A tryptophan on one of the helices of the WVELL protein marked the binding site, surrounded by other aromatic side chains and flanked by an aspartate and an arginine. A 93-residue minibinder lay across this surface with two helices. All structures and effects described here came from computation, and none from experiment.

Target sequence: MNEIFERLADQLYYKNGHMTIEEARTWVELLWEDFDSTRAKAGYDYQGKQVTEQIVTRWIENYGPKLHEYVATNPKYQELFEKKRRMH

Starting binder: SRIRRLQRKLDRLMAGYLSTPLIGRLVINYYAHRLEEEEEEEHHHHHHHHHHHHEEIEEIREIIRRFRRYFSAIRVEFARAIFEVLEELEEAQ

Here is the predicted structure of the unmutated complex.
Amino acid sequence: MNEIFERLADQLYYKNGHMTIEEARTWVELLWEDFDSTRAKAGYDYQGKQVTEQIVTRWIENYGPKLHEYVATNPKYQELFEKKRRMH
Amino acid sequence: SRIRRLQRKLDRLMAGYLSTPLIGRLVINYYAHRLEEEEEEEHHHHHHHHHHHHEEIEEIREIIRRFRRYFSAIRVEFARAIFEVLEELEEAQ
């Protein structure tokens, strides 16, 4: 899991000049955890991390340059960023 | 082509899923602000009997609970639709 998050965070970091690498890691973890949880609720728990990785990768490709704008317009993401920060 | 149509559908569904927390947050914030106003009015207008403030406060709380459940269900439906498109893409490839 850590290696996958690092790879995806690097991809997002290089696509978005408005982020630090730590913010990119936080975005990846948020997108992953949210979709992985929702996938299970939708009845697709048998499908593994490979599908979640495909979806998060496509989000980064399609929306990576603009993800920082979602934080600015959505307090829910701002709260989740505070909870997901790596150091206390 | 079918693959291109499915890819565009996938992108629309993924965009809908991503934006659902924004829409839900705006709606919940509106009603949470309404709840705060009603609680303040109850404190200042207790003896005026306006609109049975206790009933209004509970009604607003129920609206918030219903919207939270509603947006969770919407995300689940987006995820189901996403998986259906992924299966169709696998068949087409």
């Amino acid at each position: 899991m850590n290696e996958i998050f690092e790879r995806l965070a690097d991809q997002l970091y290089y696509k978005n000049g408005h982020m630090t690498i730590e913010e990119a890691r936080t975005w990846v973890e948020l997108l992953w955890e949210d979709f992985d949880s929702t996938r299970a609720k939708a009845g697709y728990d048998y499908q593994g991390k490979q599908v979640t990785e495909q979806i998060v990768t496509r989000w980064i490709e399609n929306y990576g340059p603009k993800l920082h704008e979602y934080v600015a317009t959505n307090p829910k993401y701002q709260e989740l960023f505070e909870k997901k920060r790596r150091m206390h | 082509s079918r693959i291109r149509r499915l890819q565009r559908k996938l992108d629309r569904l993924m965009a809908g899923y991503l934006s659902t927390p924004l829409i839900g947050r705006l709606v919940i914030n509106y009603y949470a602000h309404r709840l705060e106003e009603e609680e303040e009015e109850e404190h200042h207008h207790h003896h005026h009997h306006h609109h049975h403030h206790h009933e209004e406060i509970e009604e607003i709380r129920e609206i918030i609970r219903r919207f939270r459940r509603y947006f969770s269900a919407i995300r689940v439906e987006f995820a189901r639709a996403i998986f259906e498109v992924l299966e169709e893409l696998e068949e087409a490839q």

The binder's first helix met that tryptophan, Trp59, and reached the target's Asp34 and Arg58. Its second helix covered the target from Asp34 and Phe35 to the loop around Tyr44. Each step mutated the working design, meaning the best design so far, and was compared with it.

## Step 1: R75Y/F83Y/E87K

On the binder's second helix, Arg75 formed a salt bridge with target Asp34, Phe83 nestled among target Phe35, Arg39, Tyr44, Gln47 and Val51, and Glu87 grazed the Tyr44 loop. The bottom line was poorer predicted binding, and the mutations were dropped. No reliable pose emerged. Losing the salt bridge or adding a hydroxyl at a packed position may have hurt, but the causes could not be separated.

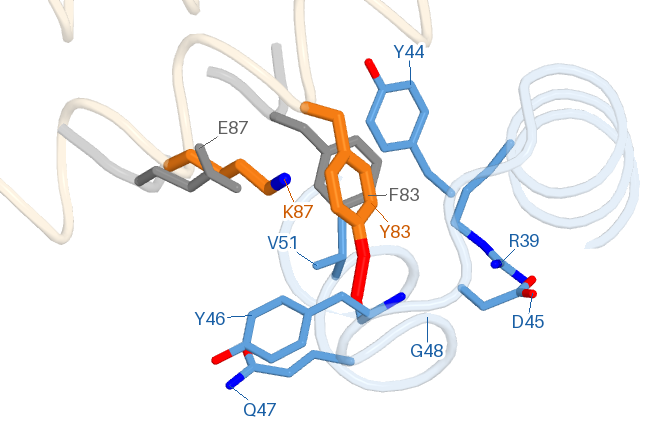
F83Y and E87K near target Arg39, Tyr44, Gln47 and Val51, with old side chains in gray, new ones in orange and target residues in blue. Throughout, dashed lines are the polar contacts of just the one model drawn; the text goes by what most predictions agree on, which may be fewer bonds.

## Step 2: Y17S

Binder Tyr17 hydrogen-bonded to target Asp34 and Thr38 while its ring lay against Phe35 and Trp59. The effect of Y17S on predicted binding was strongly detrimental, so tyrosine stayed. The variant could not be placed with confidence. Serine retained a hydroxyl but presumably lacked both the reach for those bonds and the surface for aromatic packing.

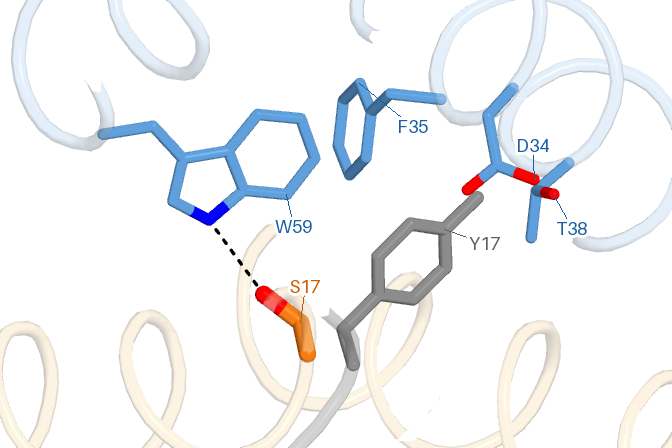
Y17S with target Asp34, Phe35, Thr38 and Trp59.

## Step 3: M14W/Y17D

Binder Met14 rested on target Ile55, Arg58 and Trp59, sharing the tryptophan with Tyr17. Carrying M14W/Y17D, the binder was predicted to bind worse than the working design, which was retained. Its pose was uncertain. Aspartate removed the ring and would have put a negative charge near target Asp34, while tryptophan may have been too bulky.

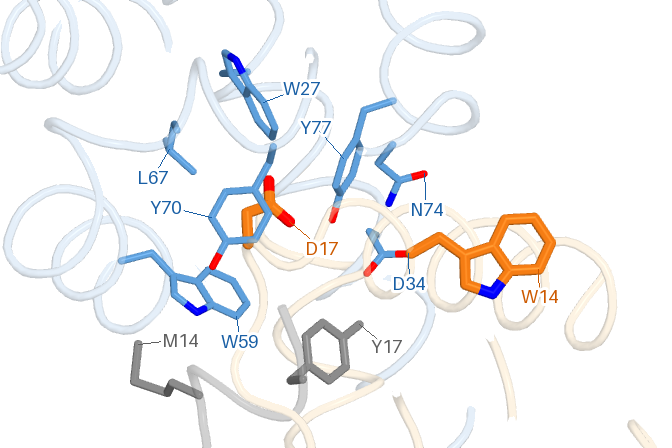
M14W/Y17D laid onto the earlier design's pose, with target Trp27, Asp34, Trp59 and Tyr70.

## Step 4: L10E/N29F

On the binder's first helix, Leu10 leaned against target Arg58, and Asn29 only brushed target Pro75. Relative to the working design, L10E/N29F greatly weakened the modelled association and was discarded. Glutamate could in principle pair with Arg58, but there was no dependable pose to show such a bridge or to reveal which mutation did the harm.

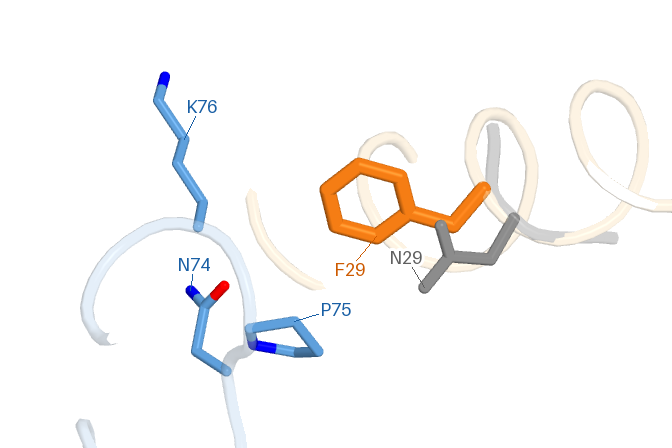
N29F laid onto the earlier design's pose, beside target Asn74, Pro75 and Lys76.

## Step 5: Y17R

Arginine replaced binder Tyr17, whose contacts spanned target Asp34, Phe35, Thr38 and Trp59. Modelled with the target, the variant was seemingly a weaker binder and was not kept. It had no well-defined pose. The loss was smaller than with serine, perhaps because arginine is long and complements Asp34, yet charge apparently could not substitute for the ring.

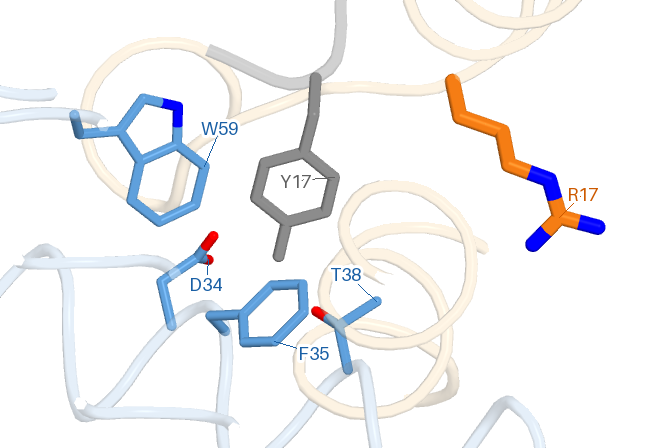
Y17R overlaid on the earlier design's pose, with target Asp34, Phe35, Thr38 and Trp59.

## Step 6: R25L/R80E

Binder Arg25 lay against target Pro75, and binder Arg80 against target Ala42. With R25L/R80E, the computed interaction was weaker than that of the working design, so both arginines stayed. The complex was too uncertain to interpret. Shorter side chains or the shift toward negative charge might have contributed.

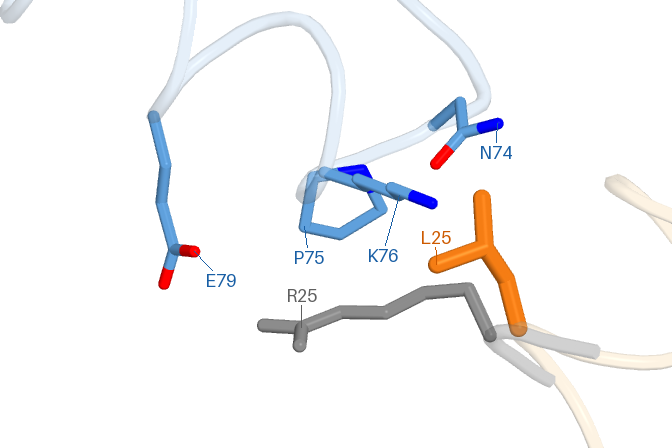
R25L laid onto the earlier design's pose, near target Asn74, Pro75, Lys76 and Glu79.

## Step 7: Y17T/F83N

Binder Tyr17 and Phe83 both touched target Phe35, from different helices. The result of Y17T/F83N was much poorer predicted binding, and the pair was rejected. No trustworthy pose remained. Exchanging two large rings for small polar groups probably stripped packing from both helices, though the share of each mutation was unknown.

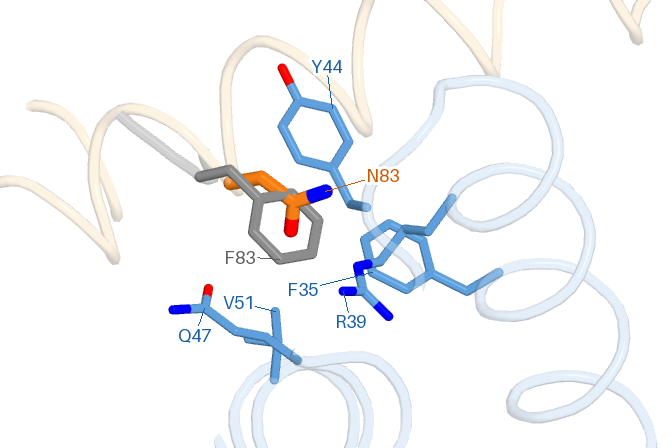
F83N among target Phe35, Arg39, Tyr44, Gln47 and Val51.

## Step 8: Q7W/D11Y/E84M

Binder Asp11 made a salt bridge to target Arg58 and hydrogen bonds to Asn62 and Tyr63. Binder Gln7 and Glu84 only skimmed target Arg58 and Tyr44, respectively. The combined effect on predicted binding was detrimental, and the working design stood. With the pose unresolved, loss of the Asp11 salt bridge was a plausible but unproven cause.

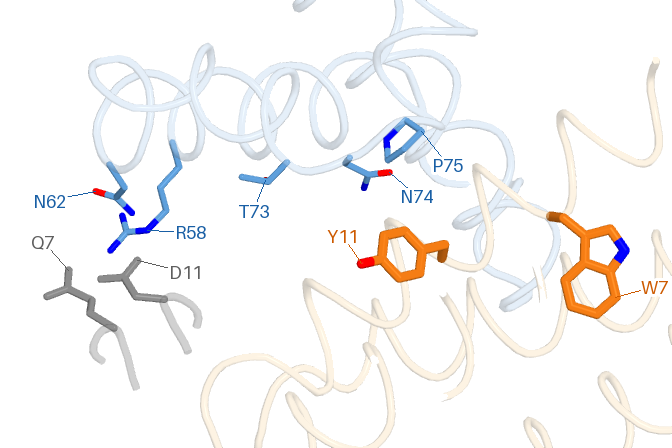
Q7W and D11Y overlaid on the earlier design's pose, with target Arg58, Asn62 and Asn74.

## Step 9: M14L/F83M

Binder Met14 contacted target Ile55, Arg58 and Trp59, while binder Phe83 sat among target Phe35, Arg39, Tyr44, Gln47 and Val51. Carrying M14L/F83M, the binder was predicted to bind far better, and it became the working design.

Both new residues kept their predecessors' partners. The gains appeared nearby, where binder Ala79 settled against target Thr38 and Arg39, and binder Leu86 against target Ile55. A flexible methionine in place of a rigid ring may have let the second helix sit closer, and leucine may have offered a more compact fit on the first. Neither mutation was tested alone.

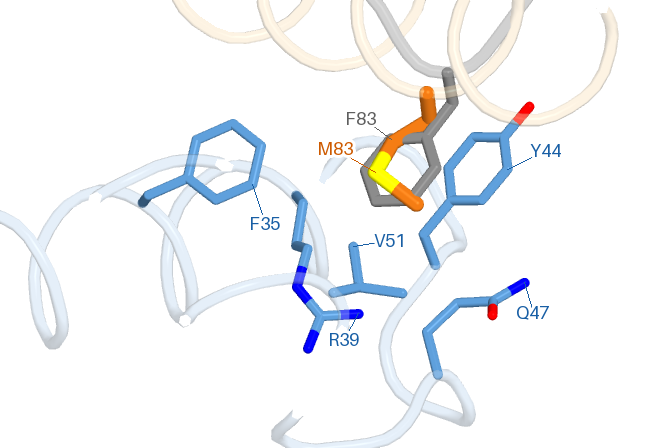
F83M among target Phe35, Arg39, Tyr44, Gln47 and Val51.

## Step 10: L14D

The binder's new Leu14 lay on target Ile55, Arg58 and Trp59, with a backbone hydrogen bond to the last. Relative to the working design, L14D did not appreciably alter the predicted association, and leucine was retained. Asp14 formed a salt bridge with Arg58, hydrogen-bonded to Trp59 and touched target Tyr63. It gave up Ile55, and binder Asp11 lost its bond to target Asn62. The polar gains seemed to offset these losses.

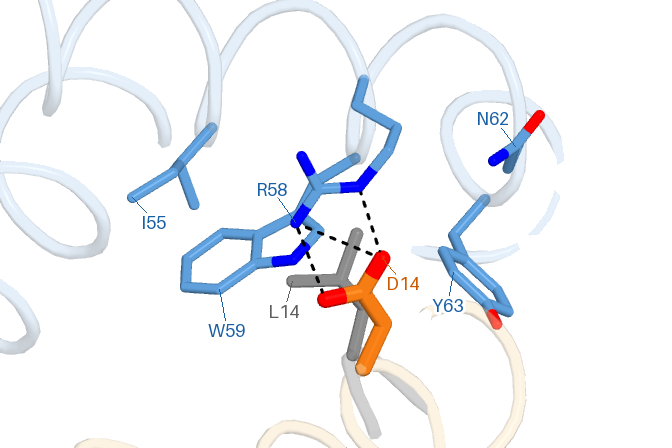
L14D with target Ile55, Arg58, Trp59, Asn62 and Tyr63.

## Step 11: L10R/I82L

Binder Leu10 rested on target Arg58, and binder Ile82 on target Phe35 and Ile55. In the modelled complex, the L10R/I82L variant appeared to be a much weaker binder and was set aside. Leu82 kept the same partners, but Arg10 brought its positive charge close to Arg58, and binder Leu14 lost its backbone bond to target Trp59. Repulsion probably contributed, although the earlier loss with glutamate suggested that position 10 might simply prefer a nonpolar side chain.

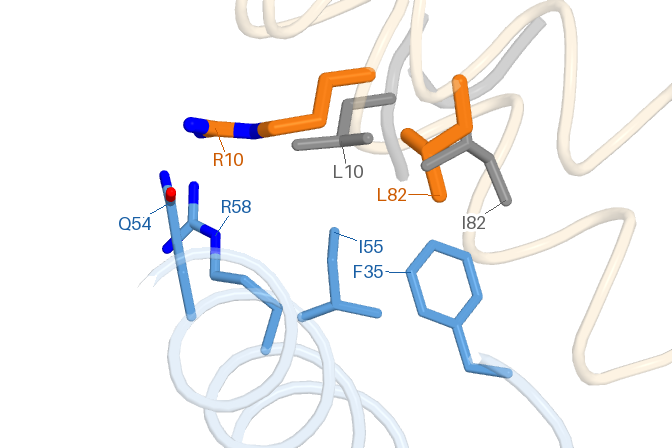
L10R/I82L with target Phe35, Gln54, Ile55 and Arg58.

## Step 12: L22F/L86I

Binder Leu22 touched target Thr73, and binder Leu86 touched target Ile55. With L22F/L86I, the computed interaction roughly matched that of the working design, which stayed in place. Ile86 preserved the Ile55 contact, while Phe22 scarcely reached Thr73. Either branched hydrophobic side chain seemed adequate at position 86.

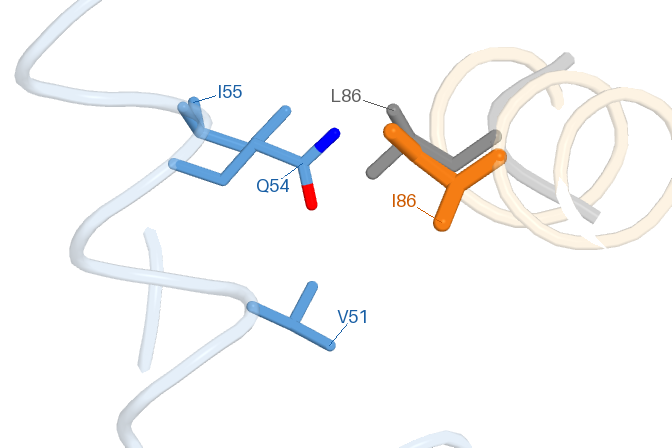
L86I beside target Val51, Gln54 and Ile55.

## Step 13: L10K/R80V

Binder Leu10 lay along target Arg58, while binder Arg80 touched target Ala42 and hydrogen-bonded to its backbone. The verdict on L10K/R80V was far poorer predicted binding, and neither mutation was kept. No reliable pose was found. Valine could not supply arginine's side-chain hydrogen bond, and a charge at position 10 again accompanied a large loss, so either could have been responsible.

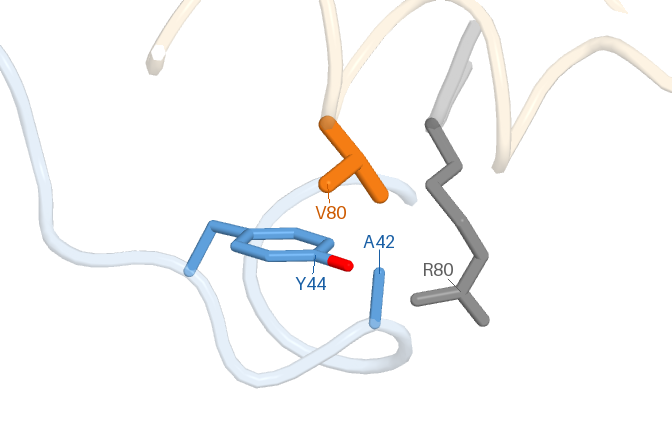
R80V near target Ala42 and Tyr44.

## Step 14: A32E

Ala32, on the binder's first helix, had no lasting contact with the target. The effect of A32E on predicted binding was favorable, and it joined the working design. Glu32 made no consistent contact either, so the interface contacts did not explain the gain.

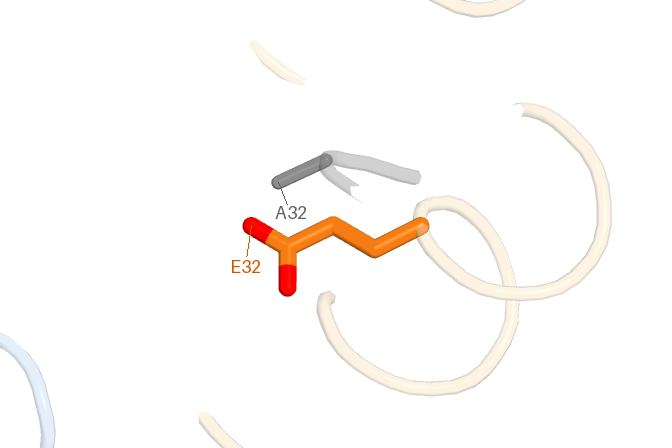
A32E, with no target residue close enough to be drawn.

## Step 15: Q7T

Binder Gln7 made only glancing contact with target Arg58. Carrying Q7T, the binder was expected to bind much like the working design, so glutamine stayed. Thr7 was equally marginal, and binder Leu10 slipped off Arg58 at no evident cost. That packing alone therefore seemed unlikely to explain the losses among the position 10 variants.

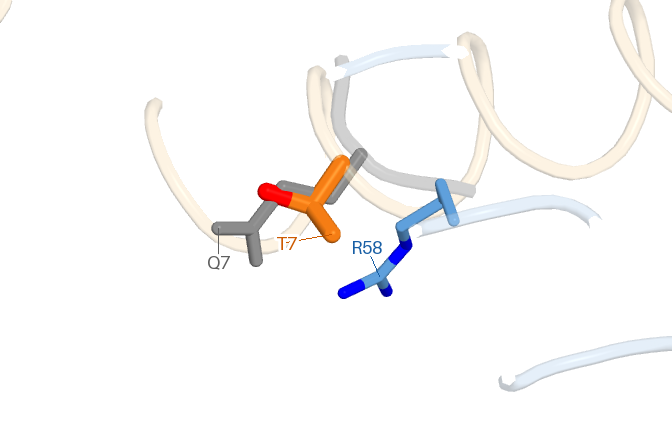
Q7T beside target Arg58.

## Step 16: P21L/L22M/R25F

In the working design, binder Pro21 touched target Asn74 and Tyr77, Leu22 now lay against target Tyr70, and Arg25 met target Pro75. P21L/L22M/R25F strengthened the predicted association, and all three mutations were carried forward.

Leu21 reached target Asp34, Met22 lay against target Trp27 and Tyr70, and Phe25 merely grazed target Asn74. Binder Tyr17 picked up packing with Asp34 and a hydrogen bond to the backbone of target Phe35. Binder Asn29 met target Lys76, while binder Arg80 let go of target Ala42. Removing a proline may have regularized the helix, and methionine generally suits aromatic surfaces, but the credit belonged to the set.

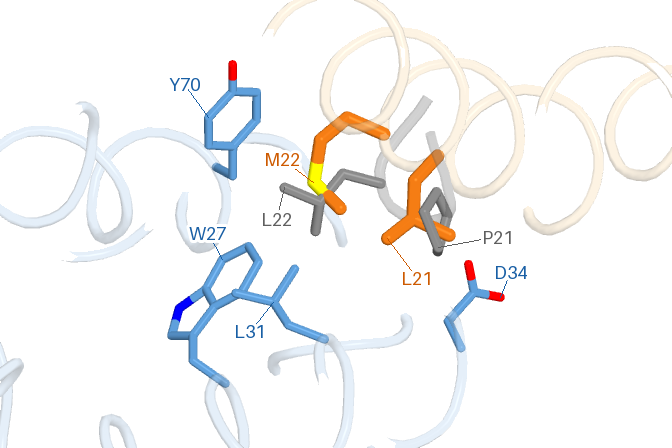
P21L and L22M with target Trp27, Leu31, Asp34 and Tyr70, the old binder laid onto the new pose.

## Step 17: L14T/L18T/E87I

Binder Leu14 and Leu18 both covered target Trp59, the former also meeting Ile55 and Arg58 and the latter Tyr63. Binder Glu87 skirted the target's Tyr44 loop. As modelled, the variant was seemingly a far weaker binder, and it was dropped.

Thr18 kept its partners and Ile87 settled on Tyr44, but Thr14 hardly reached the target. Binder Tyr17 lost its packing with target Asp34 and Trp59, and binder Asp11 its bond to target Asn62. At position 14, threonine apparently offered neither leucine's packing nor aspartate's salt bridge, and two beta-branched residues may also have unsettled the helix.

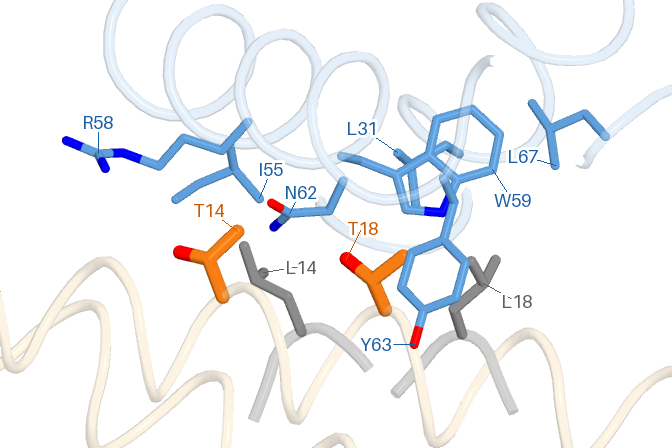
L14T and L18T with target Ile55, Arg58, Trp59 and Tyr63.

## Step 18: E87F

Binder Glu87 lay at the fringe of target Tyr44, Tyr46 and Gln47. With E87F, the predicted interaction was about equal to that of the working design, which was left unchanged. Phe87 found no stable partner despite the nearby tyrosines. A salt bridge appeared between binder Glu36 and target Lys83 but brought no net benefit.

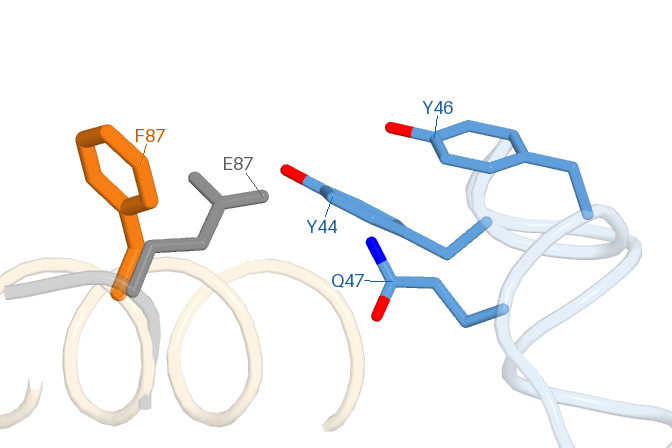
E87F near target Tyr44, Tyr46 and Gln47.

## Step 19: L26N/H33Y/H52E

Binder Leu26 lightly touched target Asn74, while binder His33 and His52 had no regular partners on the target. On balance, predicted binding was unaffected, and the mutations were not adopted. Tyr33 came to rest on target Lys76, Asn26 remained marginal and Glu52 made no lasting contact. These positions were probably too peripheral to matter much.

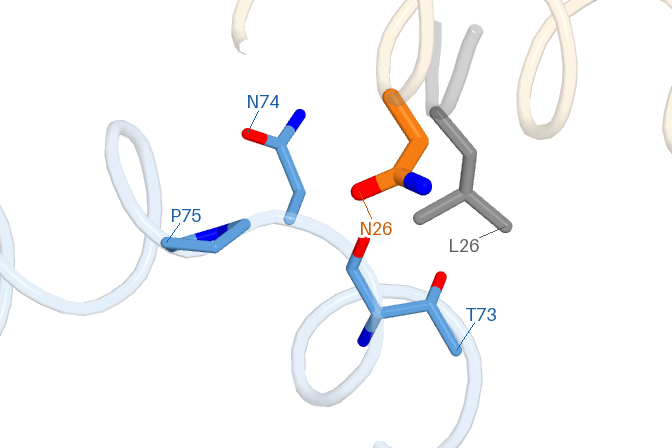
L26N beside target Thr73, Asn74 and Pro75.

## What the predictions favored

The best design overall came from step 16. It carried M14L/P21L/L22M/R25F/A32E/F83M, had a confidently modelled interface and was predicted to bind far better than the starting binder.

Final binder: SRIRRLQRKLDRLLAGYLSTLMIGFLVINYYEHRLEEEEEEEHHHHHHHHHHHHEEIEEIREIIRRFRRYFSAIRVEFARAIMEVLEELEEAQ

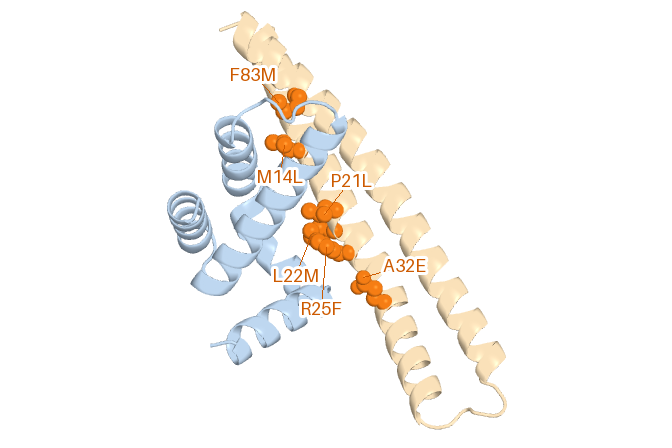
The whole final complex, with the target in pale blue, the binder in pale orange and side chains that differ from the start as orange spheres.

On the binder's first helix, the predictions favored tyrosine at position 17, where it joined hydrogen bonds to target Asp34 and Thr38 with packing against Phe35 and Trp59. Leucines at 14 and 18 covered Trp59, although aspartate at 14 did about as well when paired with target Arg58. Binder Leu10 and Asp11 gave that arginine a nonpolar neighbor and an acidic partner. Leucine at 21 and methionine at 22, introduced together with Phe25, extended the interface toward target Asp34, Trp27 and Tyr70. Glutamate at 32 helped for no visible reason.

On the second helix, the favored arrangement paired binder Arg75 with target Asp34 and binder Ser72 with target Lys41. The small Val76 and Ala79 sat close to target Thr38, while the hydrophobic Ile82, Met83 and Leu86 covered target Phe35, Tyr44, Val51 and Ile55. Methionine at 83 together with leucine at 14 gave the largest predicted gain.

The clearest thing to avoid was replacing Tyr17. On the less direct evidence of combined mutations, the predictions also disfavored either charge at position 10, threonines at 14 and 18, polar groups at 83, and the loss of Asp11, Arg75 or Arg80.